The binder covers a largely hydrophobic surface of large ribosomal subunit protein uL10 from Ignavibacteriota, running from strands and loops onto a group of helices, with charged side chains along its border. Structures and effects on binding described here are all computed predictions, not measurements.

Target sequence, possibly a single domain: MITLEKKKQIVEEIQGYLEKASAAYLIDFEFMTVAESNKFRSELRQGGFDYKVAKNTAFRRAIEGNEKFAFPETDFKGYSGMVFGYEDPVTPAKIIKKAFETKERPKLKAAIIDGKYFDSTQLKTLASLPTKEEIMAAIVGSINAPASGIHGAISAVMRDLAYVIHEGVKSKSDVA

Starting design, a 64-residue minibinder with three helices: SLDYKIIIIAMLYNLLKESKGEHRRIIKKVAKKLIKHVIKMAKDENDEYVKKQAKKYQKEVKNL

Structure prediction before any mutation:
Amino acid sequence: MITLEKKKQIVEEIQGYLEKASAAYLIDFEFMTVAESNKFRSELRQGGFDYKVAKNTAFRRAIEGNEKFAFPETDFKGYSGMVFGYEDPVTPAKIIKKAFETKERPKLKAAIIDGKYFDSTQLKTLASLPTKEEIMAAIVGSINAPASGIHGAISAVMRDLAYVIHEGVKSKSDVA
Amino acid sequence: SLDYKIIIIAMLYNLLKESKGEHRRIIKKVAKKLIKHVIKMAKDENDEYVKKQAKKYQKEVKNL
């Protein structure tokens, strides 16, 4: 009864995050202990990310009519939490992957990043992308980023980035 | 895939907005080159979503 007004507040809070977010990660937090949840929240807070646990109906209401964060309704089953990324849309994937590798929880259900849907099987690849800080370090140092354990499709992205950084520096030198 | 390269472009765009001086100039060059490559690849693969997104970033970067 009194939860109806609180549900409206929760929906509005989620909508507020979505307005600012460039990325939203939908996770299944089932079986997480209090200690595991506190560690996960702490790591997210440390990175400047927001995390909200809510009922599936609240999430579905909050994304209603949102063309950017159009998660299918089937993603909202069981226990749901949402992680919001802003200027660095990649670091939440790394935090989720690290936690998942420890005890297979939380599990990624899906992510929407820059308007594109990524399913749970893409977590490893998303977590392998360079952070904003790693990209800046590569550009400023004019050096190849150290091997980060990136394999497969992500190696191609890093190769293209390294090439473009190198060509940018050369073009300045050639002009001068 | 091209979807991951759009994420990198978005991060370059955010870095460009935060940067000043020499760093800004270099980041802008890098962003422009990566965007141009991604647009070409999106055309070759008939990926309209990635083409639209990359062209959006191309316009945004030029205005910075």

Each mutant is made from the best design so far, the parent, and compared with it.

## A10F

What happens when the binder's helix 1 gains a ring through A10F? The mutant is expected to be a stronger binder and becomes the parent. Alanine only grazes the target's D114, whereas phenylalanine lies against its S22, Y86, E87 and P89. The ring probably buries surface that a methyl group cannot reach.

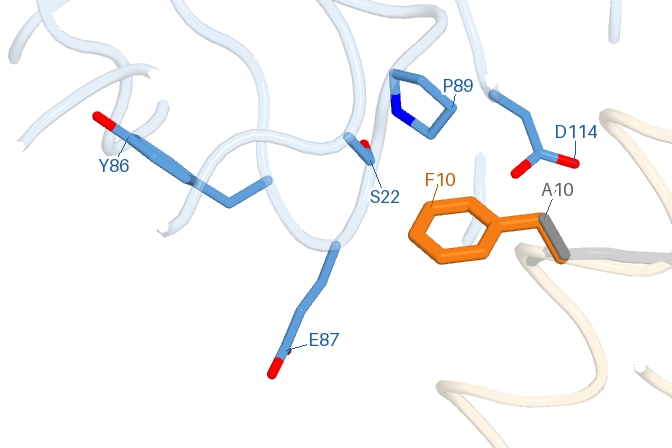
A10F by S22, Y86, E87 and P89, with the old side chain gray, the new one orange and target residues blue. These views use one predicted model apiece and draw its polar contacts as dashes; the text counts only contacts that most of the models share.

## F10W

How does a larger ring, F10W, compare? It is expected to reduce affinity, so phenylalanine stays. Tryptophan keeps the target's S22, E87 and P89 but loses Y86. The binder's N14 also loses its hydrogen bond and packing with target E87, and its Y57 stops packing on target D114, suggesting that the extra bulk disturbs the surrounding fit.

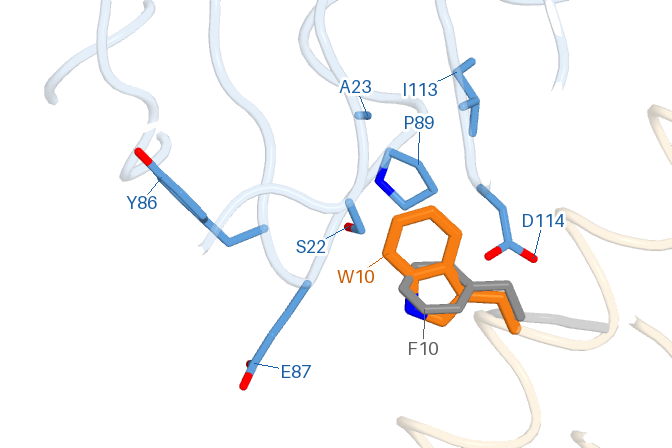
F10W among the target's S22, Y86, E87 and P89.

## F10Y

And a hydroxyl on the ring, F10Y? Predicted affinity is about the same, and the parent stands. Tyrosine retains phenylalanine's packing and adds a hydrogen bond to the backbone of target Y86. That bond may merely repay the cost of taking the hydroxyl out of water.

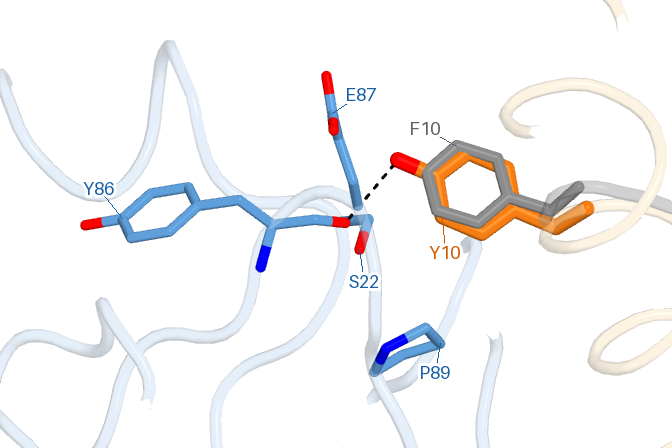
F10Y beside the target's Y86, E87 and P89.

## M11R/I27F/Y57H

What comes of changing all three helices with M11R/I27F/Y57H? The mutant is expected to be a much weaker binder and is dropped. In the parent, M11 nestles among the target's P89, V90, T131, K132 and I135, I27 meets its M136 and I139, and Y57 hydrogen-bonds to its D114. The mutant cannot be placed reliably. Burying arginine's charge could be costly, but any of the mutations might be responsible.

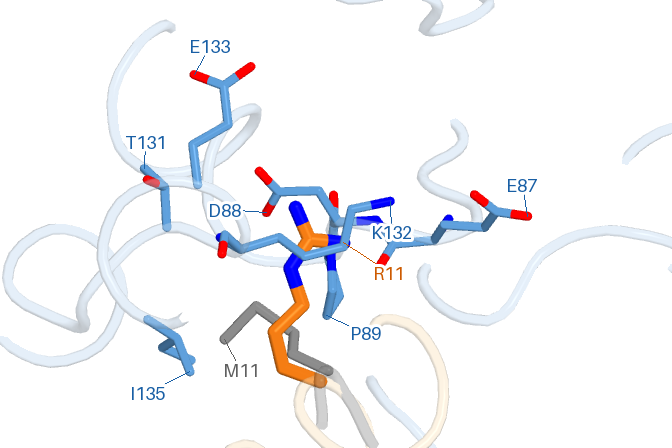
M11R, overlaid on the parent's pose, near the target's P89, K132 and I135.

## Y57E

What does Y57E do by itself in helix 3? It is expected to reduce affinity sharply and is discarded. Tyrosine both packs against and hydrogen-bonds to target D114, while the glutamate mutant has no dependable bound position. Losing those interactions probably matters, and putting an acid beside another acid may add repulsion.

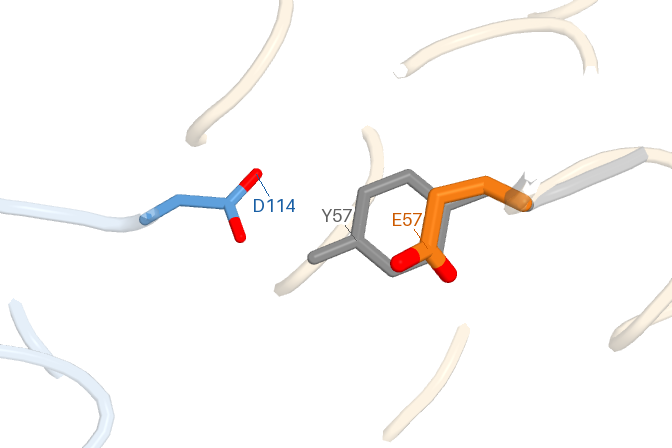
Y57E, overlaid on the parent's pose, with target D114.

## Y4L

How does Y4L, near the start of helix 1, fare? A weaker binder is expected, so tyrosine remains. Its ring spans the target's F118, T125, L126 and L129, and it hydrogen-bonds to target Q122. Leucine keeps only T125 and L129, apparently lacking the reach and the polar tip to use the whole patch.

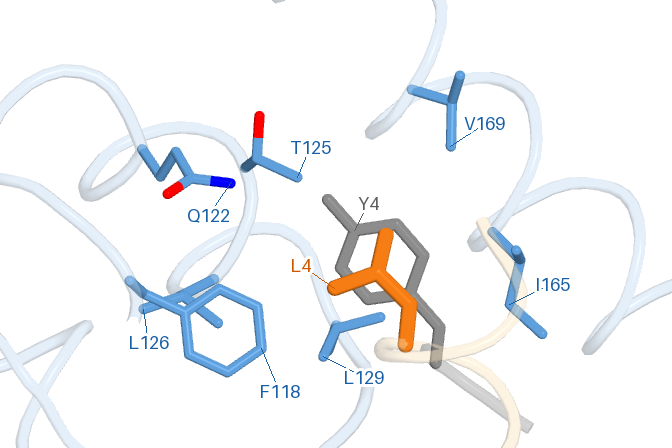
Y4L with the target's F118, Q122, T125, L126 and L129.

## H37N/K56I

What follows from H37N/K56I, in helices 2 and 3? The pair is expected to reduce affinity greatly and is not kept. Position 37 has no lasting target contact before or after, but isoleucine cannot form K56's salt bridge with target D114. The binder shifts, and its Q53 loses a hydrogen bond to the same aspartate. The missing bridge is a plausible cause, though it is not tested alone.

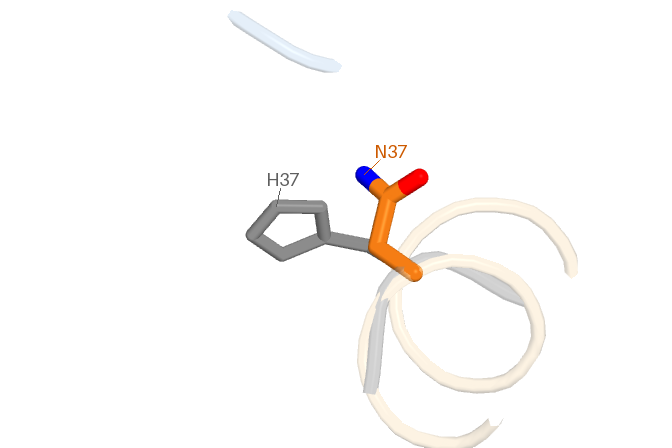
H37N, with the parent overlaid on the new pose and no target residue close enough to draw.

## R25E/H37Y

What about R25E/H37Y, both in helix 2? This mutant is expected to be a far weaker binder, and the parent stays. Position 25 remains off the target, while Y37 gains contact with target D160. The binder moves, separating its F10, I27 and Y57 from their packing on target E87, I139 and D114, respectively. Which mutation drives the shift is unclear.

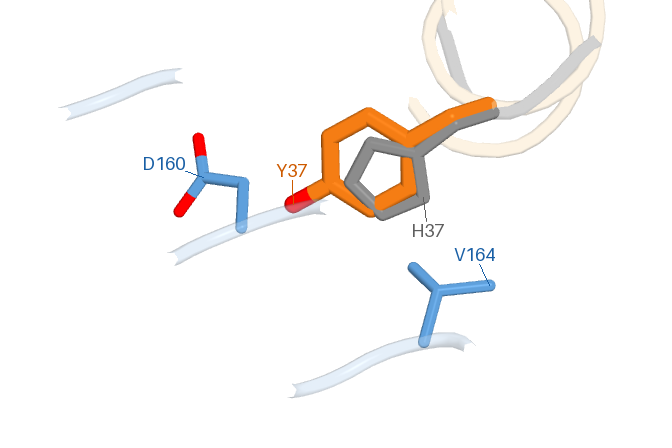
H37Y near the target's D160 and V164, with the parent overlaid on the new pose.

## I7M/M11V

How does helix 1 respond to I7M/M11V? Predicted affinity falls steeply, and neither mutation is retained. The parent's I7 rests on the target's I113, F118 and L129, next to the pocket holding M11, but the mutant finds no reliable placement. Both replacements are hydrophobic, so shape may matter here: valine is short and branched where methionine is long and flexible.

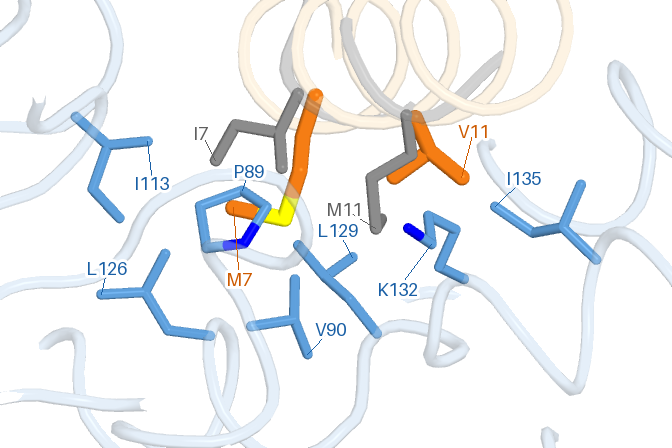
I7M/M11V, overlaid on the parent's pose, among the target's P89, I113, L129 and I135.

## M11T/L15M

What if methionine moves a turn along the helix, through M11T/L15M? The result is expected to be a much weaker binder and is set aside. The parent's L15 lies on the target's K132, I135 and M136, sharing K132 and I135 with M11. The mutant's pose is uncertain. Short, polar threonine may leave the pocket underfilled, although L15M could contribute too.

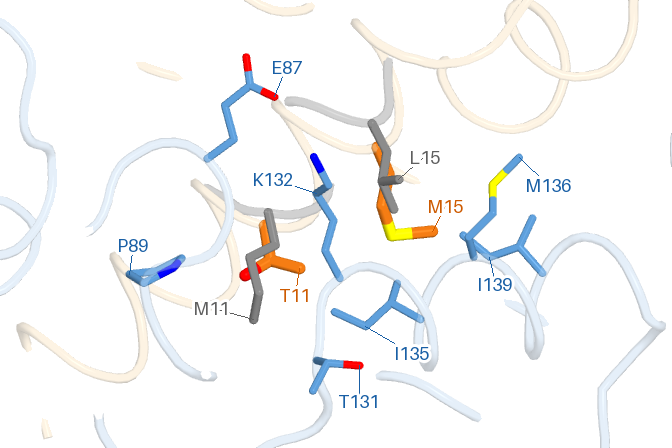
M11T/L15M, overlaid on the parent's pose, by the target's K132, I135 and M136.

## K5Y/M11V

How does valine do with a different partner, in K5Y/M11V? This pair is also expected to reduce affinity heavily and is rejected. K5 has no persistent target contact in this parent, M11 is well surrounded, and the mutant cannot be positioned with confidence. Every mutant lacking M11 shares that result, which implicates methionine without isolating it.

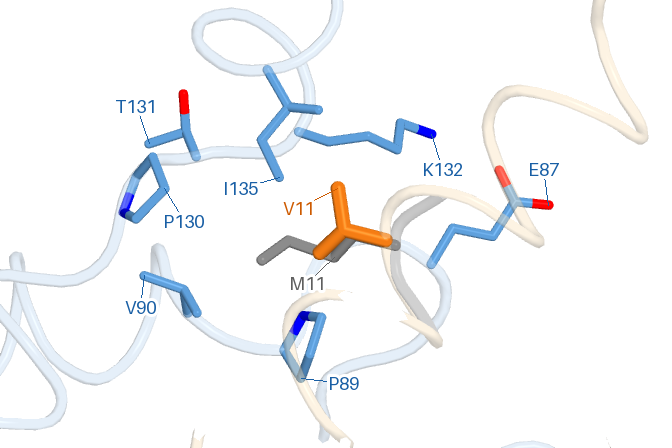
M11V, overlaid on the parent's pose, near the target's P89, V90 and I135.

## N14S/K29G/H37Y

What is the effect of N14S/K29G/H37Y, across helices 1 and 2? It is expected to enhance affinity, and all three mutations pass into the new parent. N14 hydrogen-bonds to the backbone of target E87, whereas serine bonds to target K132. G29 just brushes target I154, and Y37 has no lasting contact.

The binder's H23 and V30 gain packing on target I143 and M158, respectively, while its L12 leaves target I135. Helix 2 may be settling more favorably, but no single mutation can take the credit. H37Y evidently can be tolerated in this company.

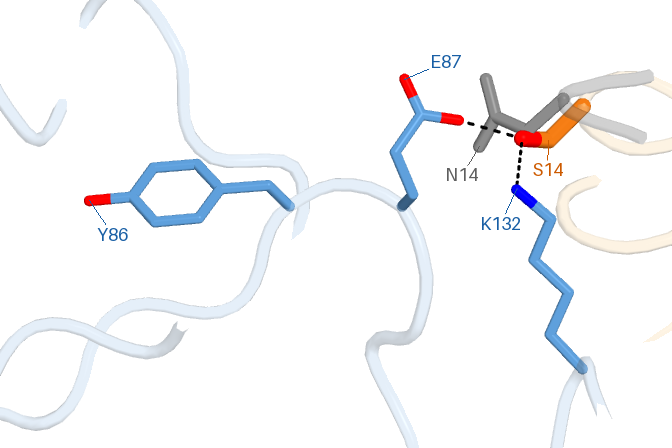
N14S with the target's E87 and K132.

## D44K

Does reversing a charge in helix 2 with D44K matter? Affinity is expected to be essentially unchanged, so aspartate stays. Neither side chain steadily touches the target, which probably explains the indifference. The binder's L34 loses contact with target M158 at no evident cost.

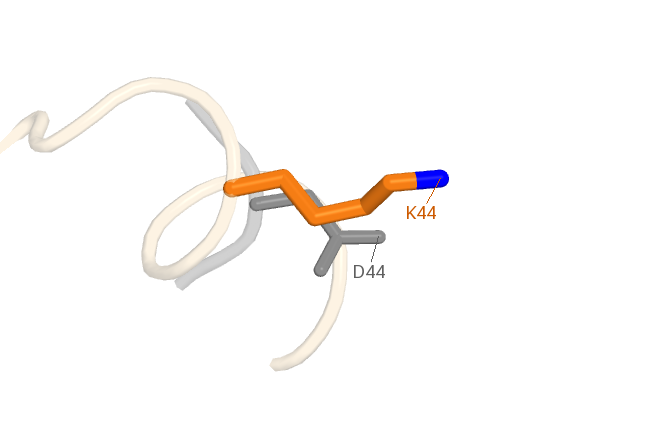
D44K, with no target residue near enough to draw.

## I7V/H23Y/Y57K

Where does I7V/H23Y/Y57K lead? It is expected to give a far weaker binder and is not adopted. V7 keeps isoleucine's partners, and Y23 adds target V140 to histidine's M136 and I143. K57, despite its complementary charge, hardly reaches target D114, and the binder's Y49 loses its bond to that residue's backbone. Its L34 also leaves target M158. The loosened hold on D114 is a likely contributor, though the other mutations are not cleared.

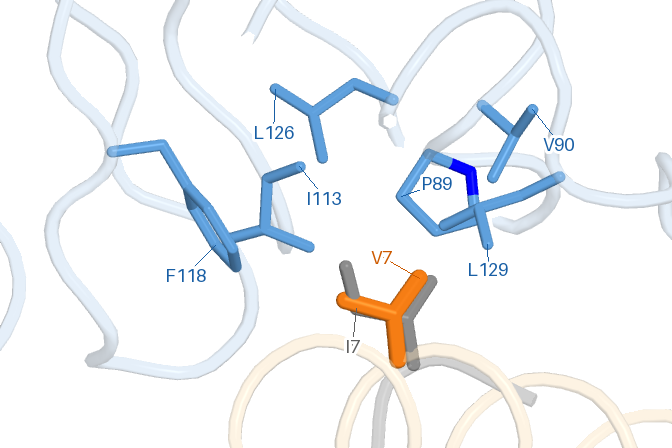
I7V among the target's I113, F118 and L129.

## I26V

What does trimming helix 2 with I26V do? The mutant is expected to bind about as well as the parent, which stays. Valine keeps the target's I139, I143, I150 and I154 and adds A153. The binder's L34 gains target I165, while its I8 loses target P130 and I135. These small rearrangements may cancel out.

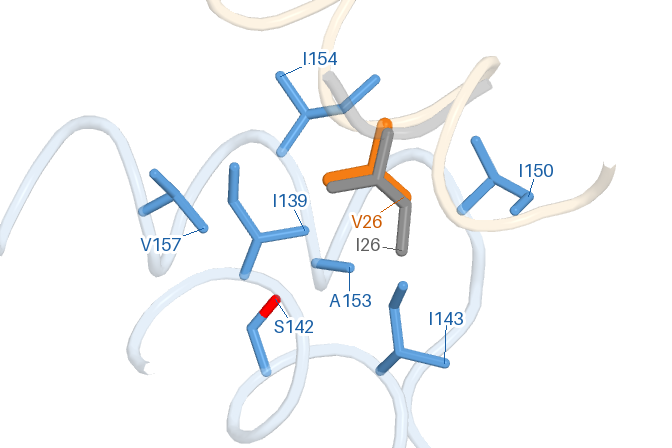
I26V against the target's I139, I143, I150, A153 and I154.

## Y57F

What is the consequence of removing a hydroxyl through Y57F? It is expected to reduce affinity greatly, so tyrosine is kept. Phenylalanine preserves the ring but cannot hydrogen-bond to target D114, and the complex is no longer modelled with confidence. With the other replacements here, this suggests that the site needs a hydrogen-bond donor held at tyrosine's reach.

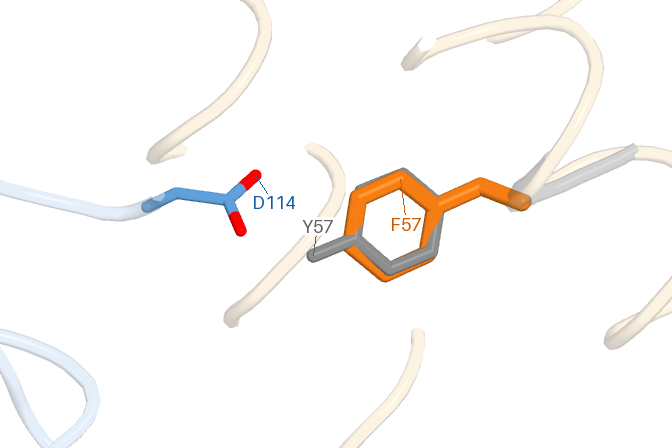
Y57F, overlaid on the parent's pose, beside target D114.

## H23E/V50A

How does H23E/V50A, in helices 2 and 3, compare? The mutant is expected to be a stronger binder and becomes the parent. E23 packs on the target's M136 and I143 just as histidine does, and position 50 stays off the target. The binder's I6 loses contact with target D114. These contacts do not explain the gain.

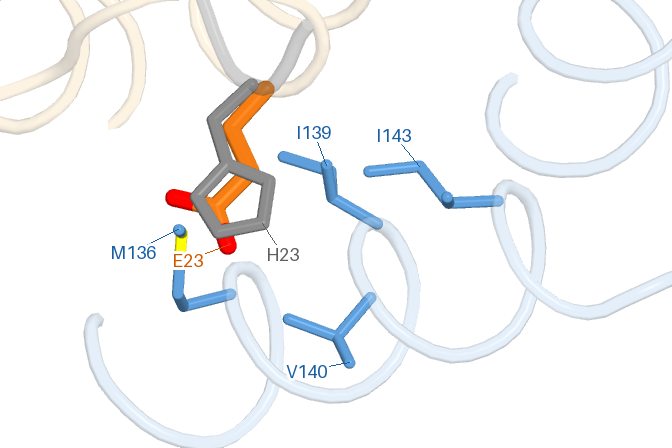
H23E near the target's M136, I139, V140 and I143.

## What the target favors

The best design carries A10F/N14S/H23E/K29G/H37Y/V50A. It has a confidently modelled interface and is expected to be a much stronger binder than the start.

Its sequence: SLDYKIIIIFMLYSLLKESKGEERRIIKGVAKKLIKYVIKMAKDENDEYAKKQAKKYQKEVKNL

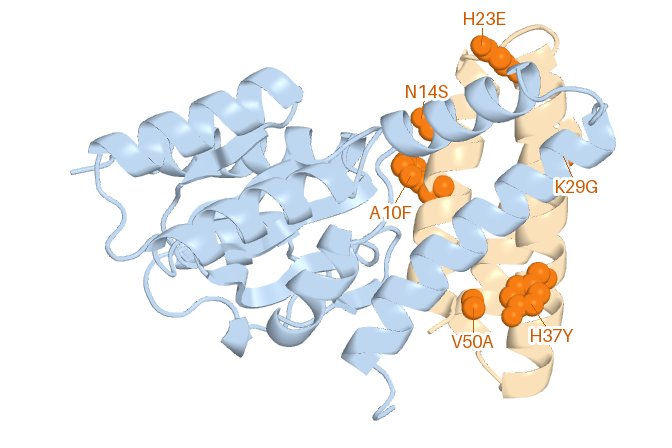
The final complex, with the target pale blue, the binder pale orange and side chains differing from the start as orange spheres.

The predictions favor a hydrophobic face on helix 1. Binder position 4 suits tyrosine, which covers the target's F118 patch and reaches Q122. Position 10 suits phenylalanine or tyrosine against target P89, rather than alanine or tryptophan. I7, M11 and L15 are best retained, though the evidence comes from combined mutations. At the edge, the binder's S14 and E18 supply polar partners for target K132.

Helix 2 lays aliphatic side chains at positions 26, 27 and 30 across the target's helical surface, from M136 to M158, and position 26 accepts either isoleucine or valine. Helix 3 surrounds target D114 with hydrogen bonds from Y49, Q53 and Y57 and a salt bridge from K56. The predictions argue most clearly against replacing the binder's Y57, even with phenylalanine, and they also discourage removing K56's charge or putting a short or charged side chain at position 11.